Client: One glutamine in a loop of the ribonuclease VapC meets both chains of my antibody Fv.

The target sequence is: MIVVDASAVVLSLADQGPRGAAARAALAADPDWVAPEHVLIEVMQSLRGLYLAKEVTAEQAARIAQRLPELTIRKMEIAPLLGRIWELKDNLTPDDAAYVAVAEHCGAPLITADLRLMRASGPRCEIRGITAAG

The starting design is: VH: EVQLVQSGAEVKKPGASVKVSCKASGYTFKYGSIHWVRQAPGQGLEWIGGIDLEDLAPVYRRKFQGRVTMTADTSTSTVYMELSSLRSEDTAVYYCARTGFFITFGVWGQGTLVTVSS VL: DVQVTQSPSSLSASVGDRVTITCRSSQSLVAIIGMIWLSWYLHKPGKAPQLLIYEADIRASGVPDRFSGSGSGTDFTLTISSLQPEDFATYYCMQSLTAPYTFGQGTKVEIK

Predicted starting complex, target first:
């Protein structure tokens, strides 16, 4: 069981570079994926950002967006976790803290490519960073 | 239009180092990665390594580990590949190529001939 | 490391011929939701390589319709439906599923 964030999902699906390769290896090593329910809208937000930056075409982004429902990710309700999310407010945004709270609740590692999350103090879960070095 | 322009041909002696530059234009120098691929005379294409433009971390093929260094200068949108302890078998055309999202090596530099001879 | 092997190493053909080149991977290149991490390149002496096909079967921008890619898993094919004079070159497959990225040994297509 691993908790996956939007950065890990986007890299694994679309990045043709070494970080994408590392993300695919990390996600393939444990196919039991868990995330807060908002993970899919965060993936959409990342795809939009790449499109506006002209890094992907509208057609390329749409292909990923149309296939996102095919991902088997167990989505966790965050309402029971809001207390822990708030405890992390001084170190992480509530968005990022939700992934930490899910990972802590499940007793599972959090897989991320977000440098801020990799370096954050306050989490009580294992955080596994994705870098080009692998 | 995305372009990669490489530095000119180099002639080196065995044991020396070479540093080849690859200047990018026509896109944001923040996303994707720049890779180096070479072709020795009579041989196929060989991937040397790459550098991610977001985290600036390099990855190298094992046979070049310890002899190759890849760096990026974001202020000039330029990546560099330095190959040390040159041997005659390092004589090749060296290409840089860009990898982004979905498309692997969609844009290539023109190539840099490196000749290693005594 | 993932290896990819091309067949044939070379072939002779005439303008108008149908050409088929195969690429076999040492492991499956299919990943999450059926994404395929194989690409094909054309390379002529004195020129930079040119991307032809990505994701096994998607033509890159500006690549003529006579080029097509197919396959999944470990077995892939590049087809040139009607060979043109500008198509005499060396062709390479490459996997990008995992580092190190690996090219096939190349297939040289020569004039008969």
């Amino acid at each position: 069981m691993i908790v996956v964030d939007a950065s890990a999902v986007v890299l694994s699906l679309a990045d043709q570079g070494p970080r994408g390769a590392a993300a695919r290896a990390a996600l393939a090593a444990d196919p039991d994926w868990v995330a807060p329910e908002h993970v899919l809208i965060e993936v959409m937000q990342s795809l939009r950002g790449l499109y506006l930056a002209k890094e992907v075409t509208a057609e390329q982004a749409a292909r990923i967006a149309q296939r996102l429902p095919e991902l088997t990710i167990r989505k966790m309700e965050i309402a029971p976790l809001l207390g822990r999310i708030w405890e992390l407010k001084d170190n992480l945004t509530p968005d990022d803290a939700a992934y930490v709270a899910v990972a802590e609740h499940c007793g599972a590692p959090l897989i991320t490519a977000d440098l801020r999350l990799m370096r954050a103090s306050g989490p009580r879960c294992e955080i596994r960073g994705i870098t080009a070095a692998g | 239009e995305v372009q990669l322009v490489q530095s000119g041909a180099e002639v080196k002696k065995p044991g020396a180092s070479v540093k080849v530059s690859c200047k990018a234009s026509g896109y944001t120098f923040k996303y994707g990665s720049i890779h180096w691929v070479r072709q020795a005379p009579g041989q196929g294409l060989e991937w040397i390594g790459g550098i991610d433009l977001e985290d600036l971390a390099p990855v190298y093929r094992r046979k070049f580990q310890g002899r190759v260094t890849m760096t990026a200068d974001t202020s000039t949108s330029t990546v560099y590949m330095e190959l040390s302890s040159l041997r005659s078998e390092d004589t090749a055309v060296y290409y840089c190529a860009r990898t982004g999202f979905f498309i692997t090596f969609g844009v290539w530099g023109q190539g840099t001939l490196v000749t290693v001879s005594s | 490391d993932v290896q990819v092997t091309q067949s044939p190493s070379s072939l002779s053909a005439s303008v108008g011929d149908r050409v088929t080149i195969t690429c076999r991977s040492s492991q499956s290149l299919v990943a999450i939701i059926g994404m395929i991490w194989l690409s094909w390149y054309l390379h002529k002496p004195g020129k930079a390589p040119q991307l032809l096909i990505y994701e096994a079967d998607i033509r890159a921008s500006g690549v003529p319709d006579r080029f097509s890619g197919s396959g999944s898993g470990t077995d892939f094919t590049l087809t040139i439906s009607s060979l043109q004079p500008e198509d005499f070159a060396t062709y390479y497959c490459m996997q990008s599923l995992t580092a190190p990225y690996t090219f096939g040994q190349g297939t040289k297509v020569e004039i008969k």

Consultant: That is Gln16. Antibody residues carry HC or LC for the heavy or light chain, unprefixed residues are the target's, and numbering is sequential along each chain. All structures and binding effects here are computed, with no experimental test. Each mutant is compared with the template it comes from, the best design so far.

Client: What does HC Phe101Tyr do in CDR-H3?

Consultant: It is predicted to be harmless, but brings no gain. Either ring rests against Ala14, Asp15, Leu50 and Val56, and the added hydroxyl finds no hydrogen-bond partner on the target. The template keeps phenylalanine.

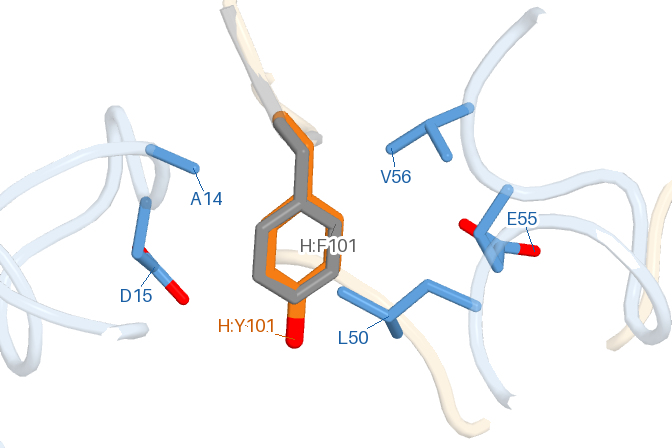
HC Phe101Tyr, old side chain gray and new orange, with target Ala14, Asp15, Leu50 and Val56 in blue. The close-ups each come from a single predicted structure, whose polar contacts are dashed; the discussion ignores those that don't recur across predictions.

Client: And HC Val59Leu in CDR-H2?

Consultant: The predicted effect is neutral, so valine stays. Both side chains touch Pro18, and the extra carbon adds no new partner.

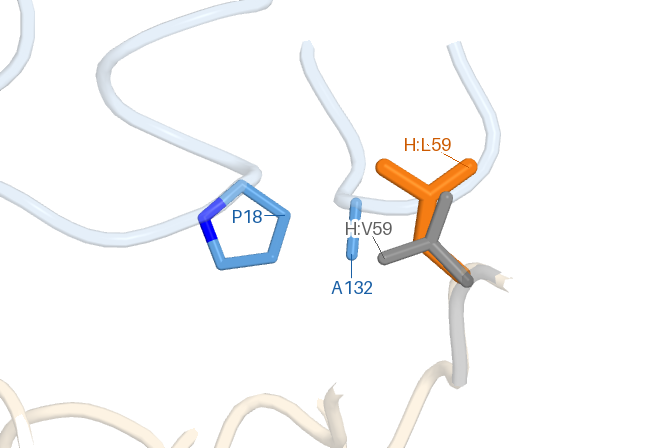
HC Val59Leu beside target Pro18 and Ala132.

Client: What about LC Ser96Asn in CDR-L3?

Consultant: This mutant is predicted to bind more tightly and becomes the template. Serine hydrogen-bonds to Gln16 and, through its backbone, to Arg24. Asparagine keeps both bonds, and its longer amide side chain also reaches the Gln16 backbone, which probably explains the gain.

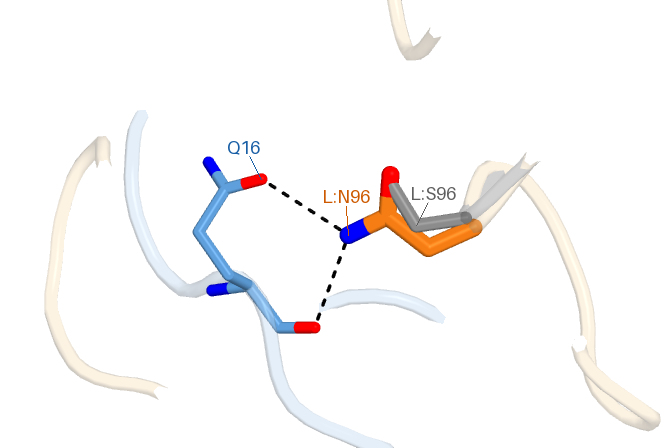
LC Ser96Asn beside target Gln16.

Client: How does HC Phe102Leu fare together with LC Asn96Tyr?

Consultant: The pair is expected to hurt and is dropped. Leucine retains the contacts with Ala14, Val56, Gln60 and Ile64, but its backbone no longer bonds to Gln16. Tyrosine merely leans against Gln16, where asparagine makes hydrogen bonds. A looser polar grip is a plausible cause, though neither replacement can be blamed alone.

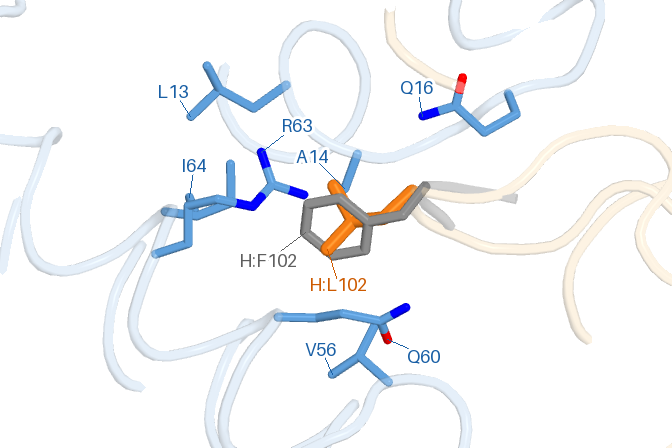
HC Phe102Leu among target Ala14, Gln16, Val56, Gln60 and Ile64.

Client: What happens with HC Asp52Pro in CDR-H2?

Consultant: It ties with the template, which stands. Proline gives up the salt bridge to Arg19 but still touches it, along with Pro18 and Ala132. HC Asp55 now pairs with Arg19, perhaps making up the loss.

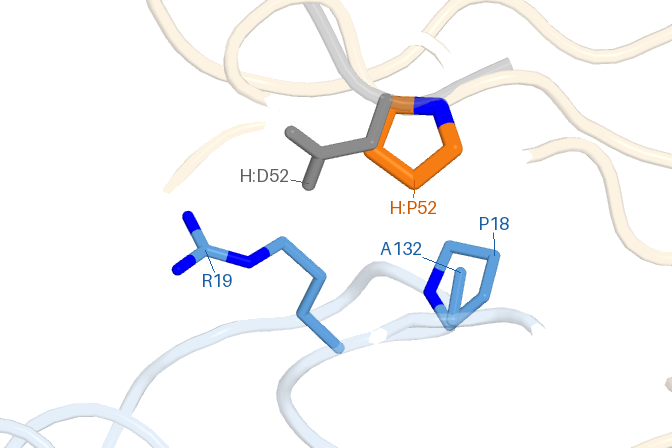
HC Asp52Pro with target Pro18, Arg19 and Ala132.

Client: And LC Ile33Trp in CDR-L1?

Consultant: Predicted binding is about the same, so isoleucine remains. Tryptophan keeps Leu13 and Leu71, hydrogen-bonds to Ser12 and reaches Leu27, Trp33 and Ile73. However, it stops lying against Arg67 and Glu70, and LC Ile32 loses Leu13. The large ring seems to trade one patch for another.

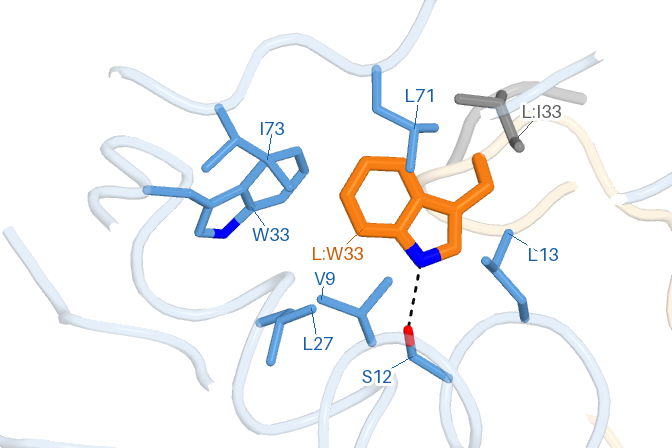
LC Ile33Trp among target Ser12, Leu13, Leu27, Trp33 and Leu71.

Client: What does HC Phe101Asn do?

Consultant: It is predicted to be harmful and is set aside. Asparagine touches Ala14 and Val56 but loses Leu11, Asp15 and Leu50. Since tyrosine is tolerated here, this largely hydrophobic patch appears to prefer a broad ring to a small amide.

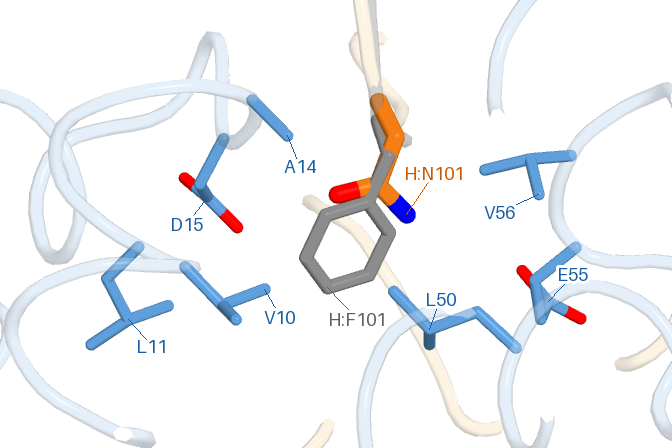
HC Phe101Asn among target Leu11, Ala14, Asp15, Leu50 and Val56.

Client: Suppose HC Phe101Tyr comes with LC Trp37Ser?

Consultant: That mutant is inferior by the score, and the template stays. Tyrosine keeps most of phenylalanine's contacts, apart from Leu11. Tryptophan in CDR-L1 spans Leu13, Ala14, Gln16 and Arg24, whereas serine has no lasting contact. Because the tyrosine alone is neutral in the earlier template, losing tryptophan is the likelier cause.

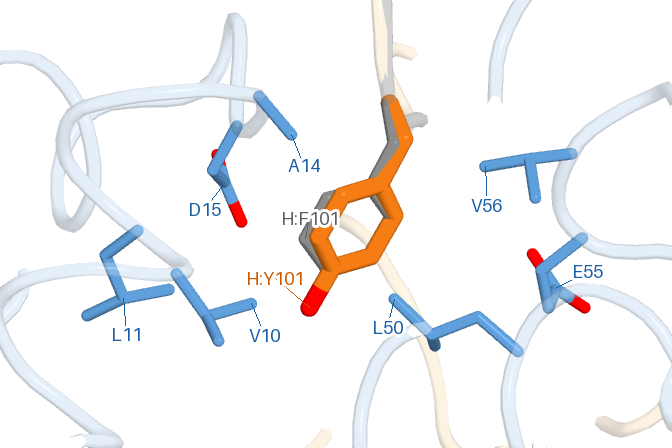
HC Phe101Tyr with target Leu11, Ala14, Asp15, Leu50 and Val56.

Client: How about HC Thr104Pro in CDR-H3?

Consultant: The predicted effect is positive, and proline enters the template. It stays against Gln16 while giving up threonine's hydrogen bond, so the contacts do not explain the gain. Its ring may steady the loop in a suitable shape.

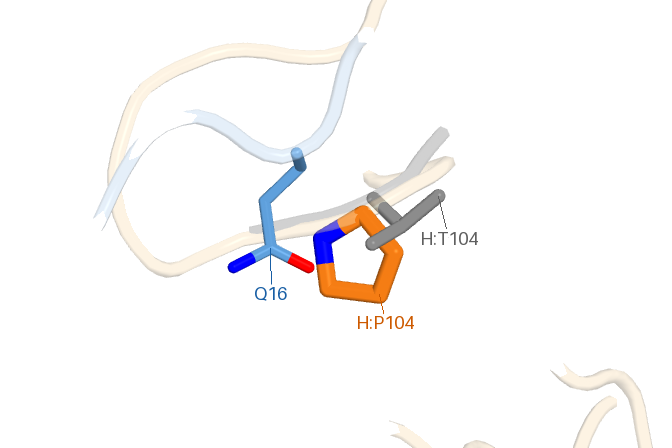
HC Thr104Pro beside target Gln16.

Client: And HC Tyr31Asn with HC Ser33Leu, both in CDR-H1?

Consultant: This mutant is predicted to bind much more weakly, so neither is kept. Tyrosine covers Leu50, Ala53 and Glu55, while asparagine offers only a hydrogen bond to Glu55. Leucine presses on Pro18, which serine only grazes, but HC His35 loses Pro18 and HC Asp52 loses its packing against Arg19. Lost aromatic surface and crowding could both contribute.

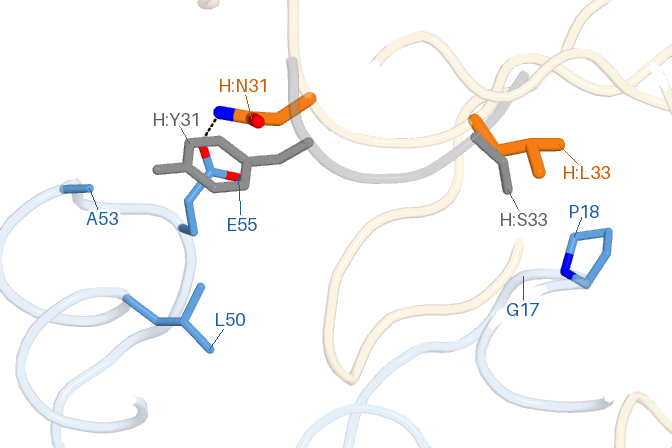
HC Tyr31Asn and HC Ser33Leu with target Pro18, Leu50, Ala53 and Glu55.

Client: What does LC Trp37Phe do?

Consultant: It is predicted to be harmless, with no advantage to carry forward. The smaller ring lets go of Leu13 and Ala14 but holds Gln16 and Arg24. Set beside the serine mutant, this suggests that covering those latter residues matters more.

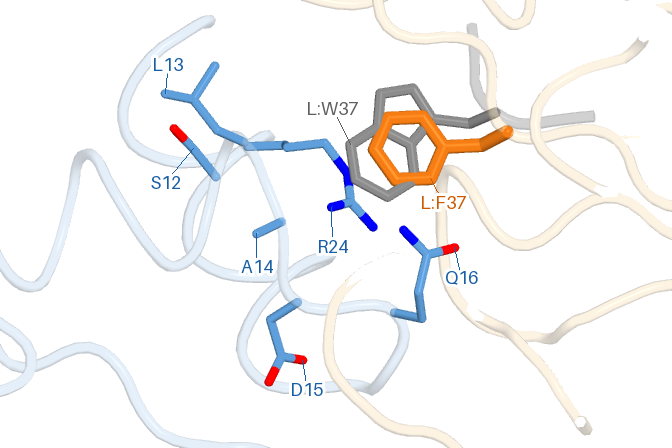
LC Trp37Phe among target Leu13, Ala14, Gln16 and Arg24.

Client: What about HC Pro104Leu?

Consultant: The predicted effect is strongly negative, so proline stays. Leucine still touches Gln16, and HC Glu54 losing its packing against Arg19 hardly explains so large a drop. With threonine also behind proline, backbone restraint may help, and leucine may be too bulky as well.

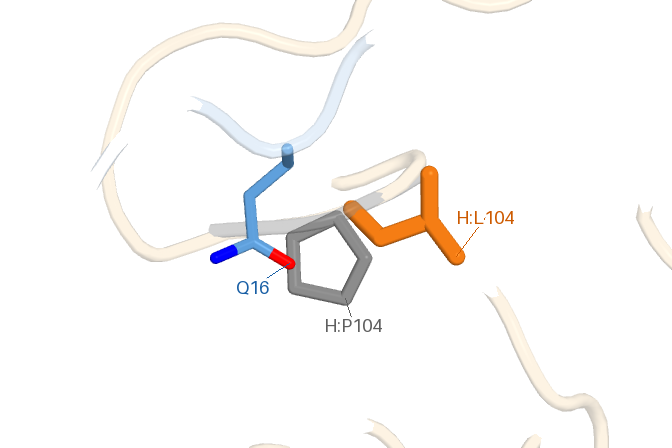
HC Pro104Leu beside target Gln16.

Client: How does HC Tyr31Glu fare with LC Asn96His?

Consultant: It is far inferior by the score, and both are discarded. Glutamate loses Leu50 and Ala53 and sits against the like-charged Glu55. Histidine still bonds to the Gln16 side chain but misses its backbone, and the bond from HC Phe102 to Gln16 also goes. Either replacement could be responsible.

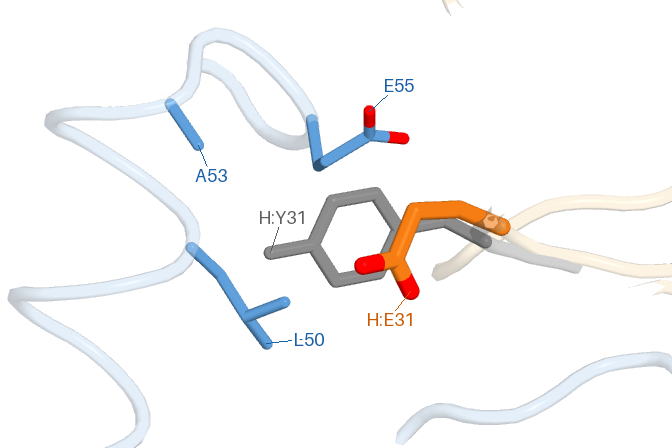
HC Tyr31Glu with target Leu50, Ala53 and Glu55.

Client: And the framework replacement LC Tyr54Asp?

Consultant: It is expected to hurt, so tyrosine remains. The ring only brushes Gln60, and aspartate makes no stable contact. The HC Phe102 backbone also loses its bond to Gln16, so the tyrosine may act indirectly by supporting CDR-H3.

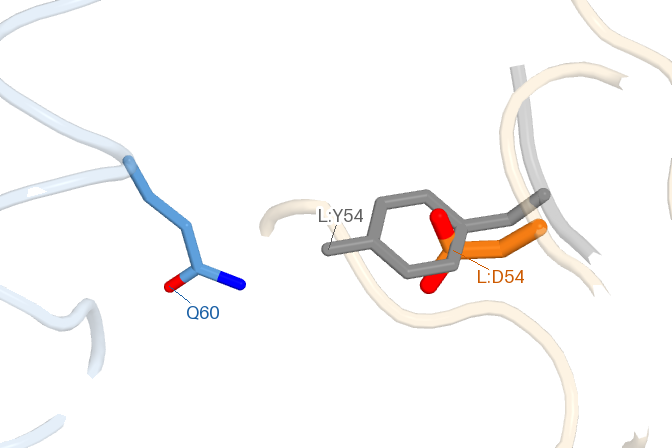
LC Tyr54Asp near target Gln60.

Client: What happens with LC Ile58Gln in CDR-L2?

Consultant: No real change is predicted, and the template stands. Both residues just skim Arg63, probably too lightly for their chemistry to matter.

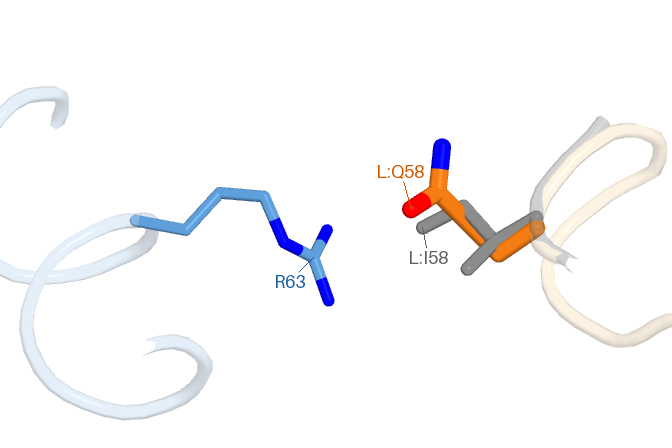
LC Ile58Gln near target Arg63.

Client: And HC Thr99Leu with LC Tyr101Phe?

Consultant: The pair is predicted to be helpful and joins the template. In CDR-H3, leucine extends threonine's contact with Gln16 to Gly17. In CDR-L3, phenylalanine gives up tyrosine's hydrogen bonds to the Gln16 and Gly17 backbone, stays against Gly17, and gains Pro18 and Ala21. Better nonpolar fit may outweigh the lost bonds, but the credit cannot be divided.

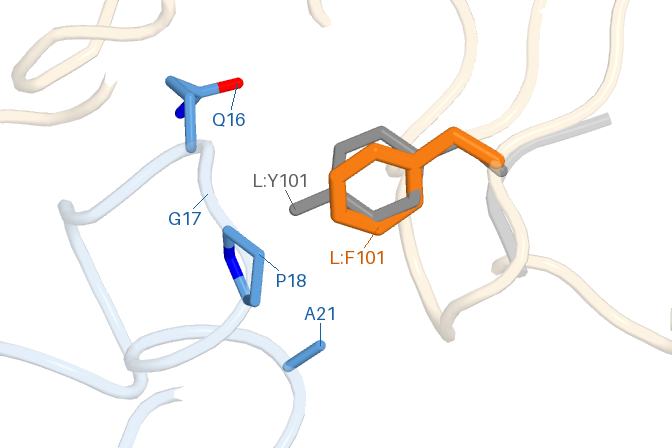
LC Tyr101Phe with target Gln16, Gly17, Pro18 and Ala21.

Client: Which design is best overall?

Consultant: The one combining LC Ser96Asn, HC Thr104Pro, HC Thr99Leu and LC Tyr101Phe. It is predicted to bind far more tightly than the start, with a confidently modelled interface.

Its sequence is: VH: EVQLVQSGAEVKKPGASVKVSCKASGYTFKYGSIHWVRQAPGQGLEWIGGIDLEDLAPVYRRKFQGRVTMTADTSTSTVYMELSSLRSEDTAVYYCARLGFFIPFGVWGQGTLVTVSS VL: DVQVTQSPSSLSASVGDRVTITCRSSQSLVAIIGMIWLSWYLHKPGKAPQLLIYEADIRASGVPDRFSGSGSGTDFTLTISSLQPEDFATYYCMQNLTAPFTFGQGTKVEIK

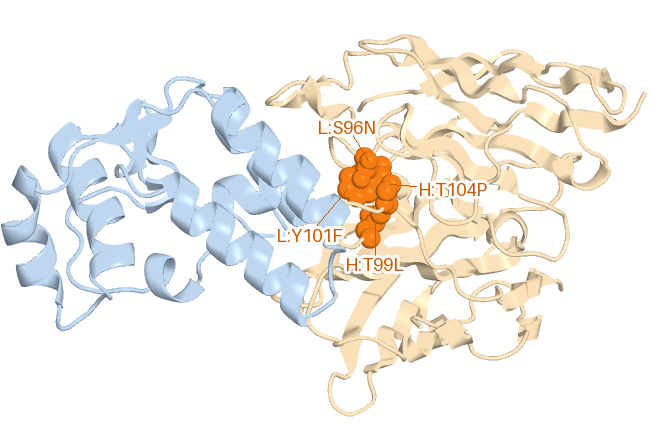
The whole final complex, target pale blue and binder pale orange, with side chains that differ from the start as orange spheres.

Client: So what does this target want from a binder?

Consultant: The predictions favor enclosing Gln16 and its loop, with hydrogen bonds from LC Asn96 and the CDR-H3 backbone, compact HC Pro104 alongside, and the nonpolar pair HC Leu99 and LC Phe101. They favor aromatic rings at HC 101 over Ala14 and Leu50, at LC 37 over Gln16 and Arg24, and probably at HC 31 by Leu50 and Glu55. Salt bridges to Arg19, Glu55 and Arg63 persist in the best model.

They disfavor small or charged substitutes for those rings, leucine at HC 104, aspartate at LC 54, and possibly rings at LC 96, though several of these appear only in double mutants. Extra bulk at HC 59 or LC 33 brings no predicted benefit.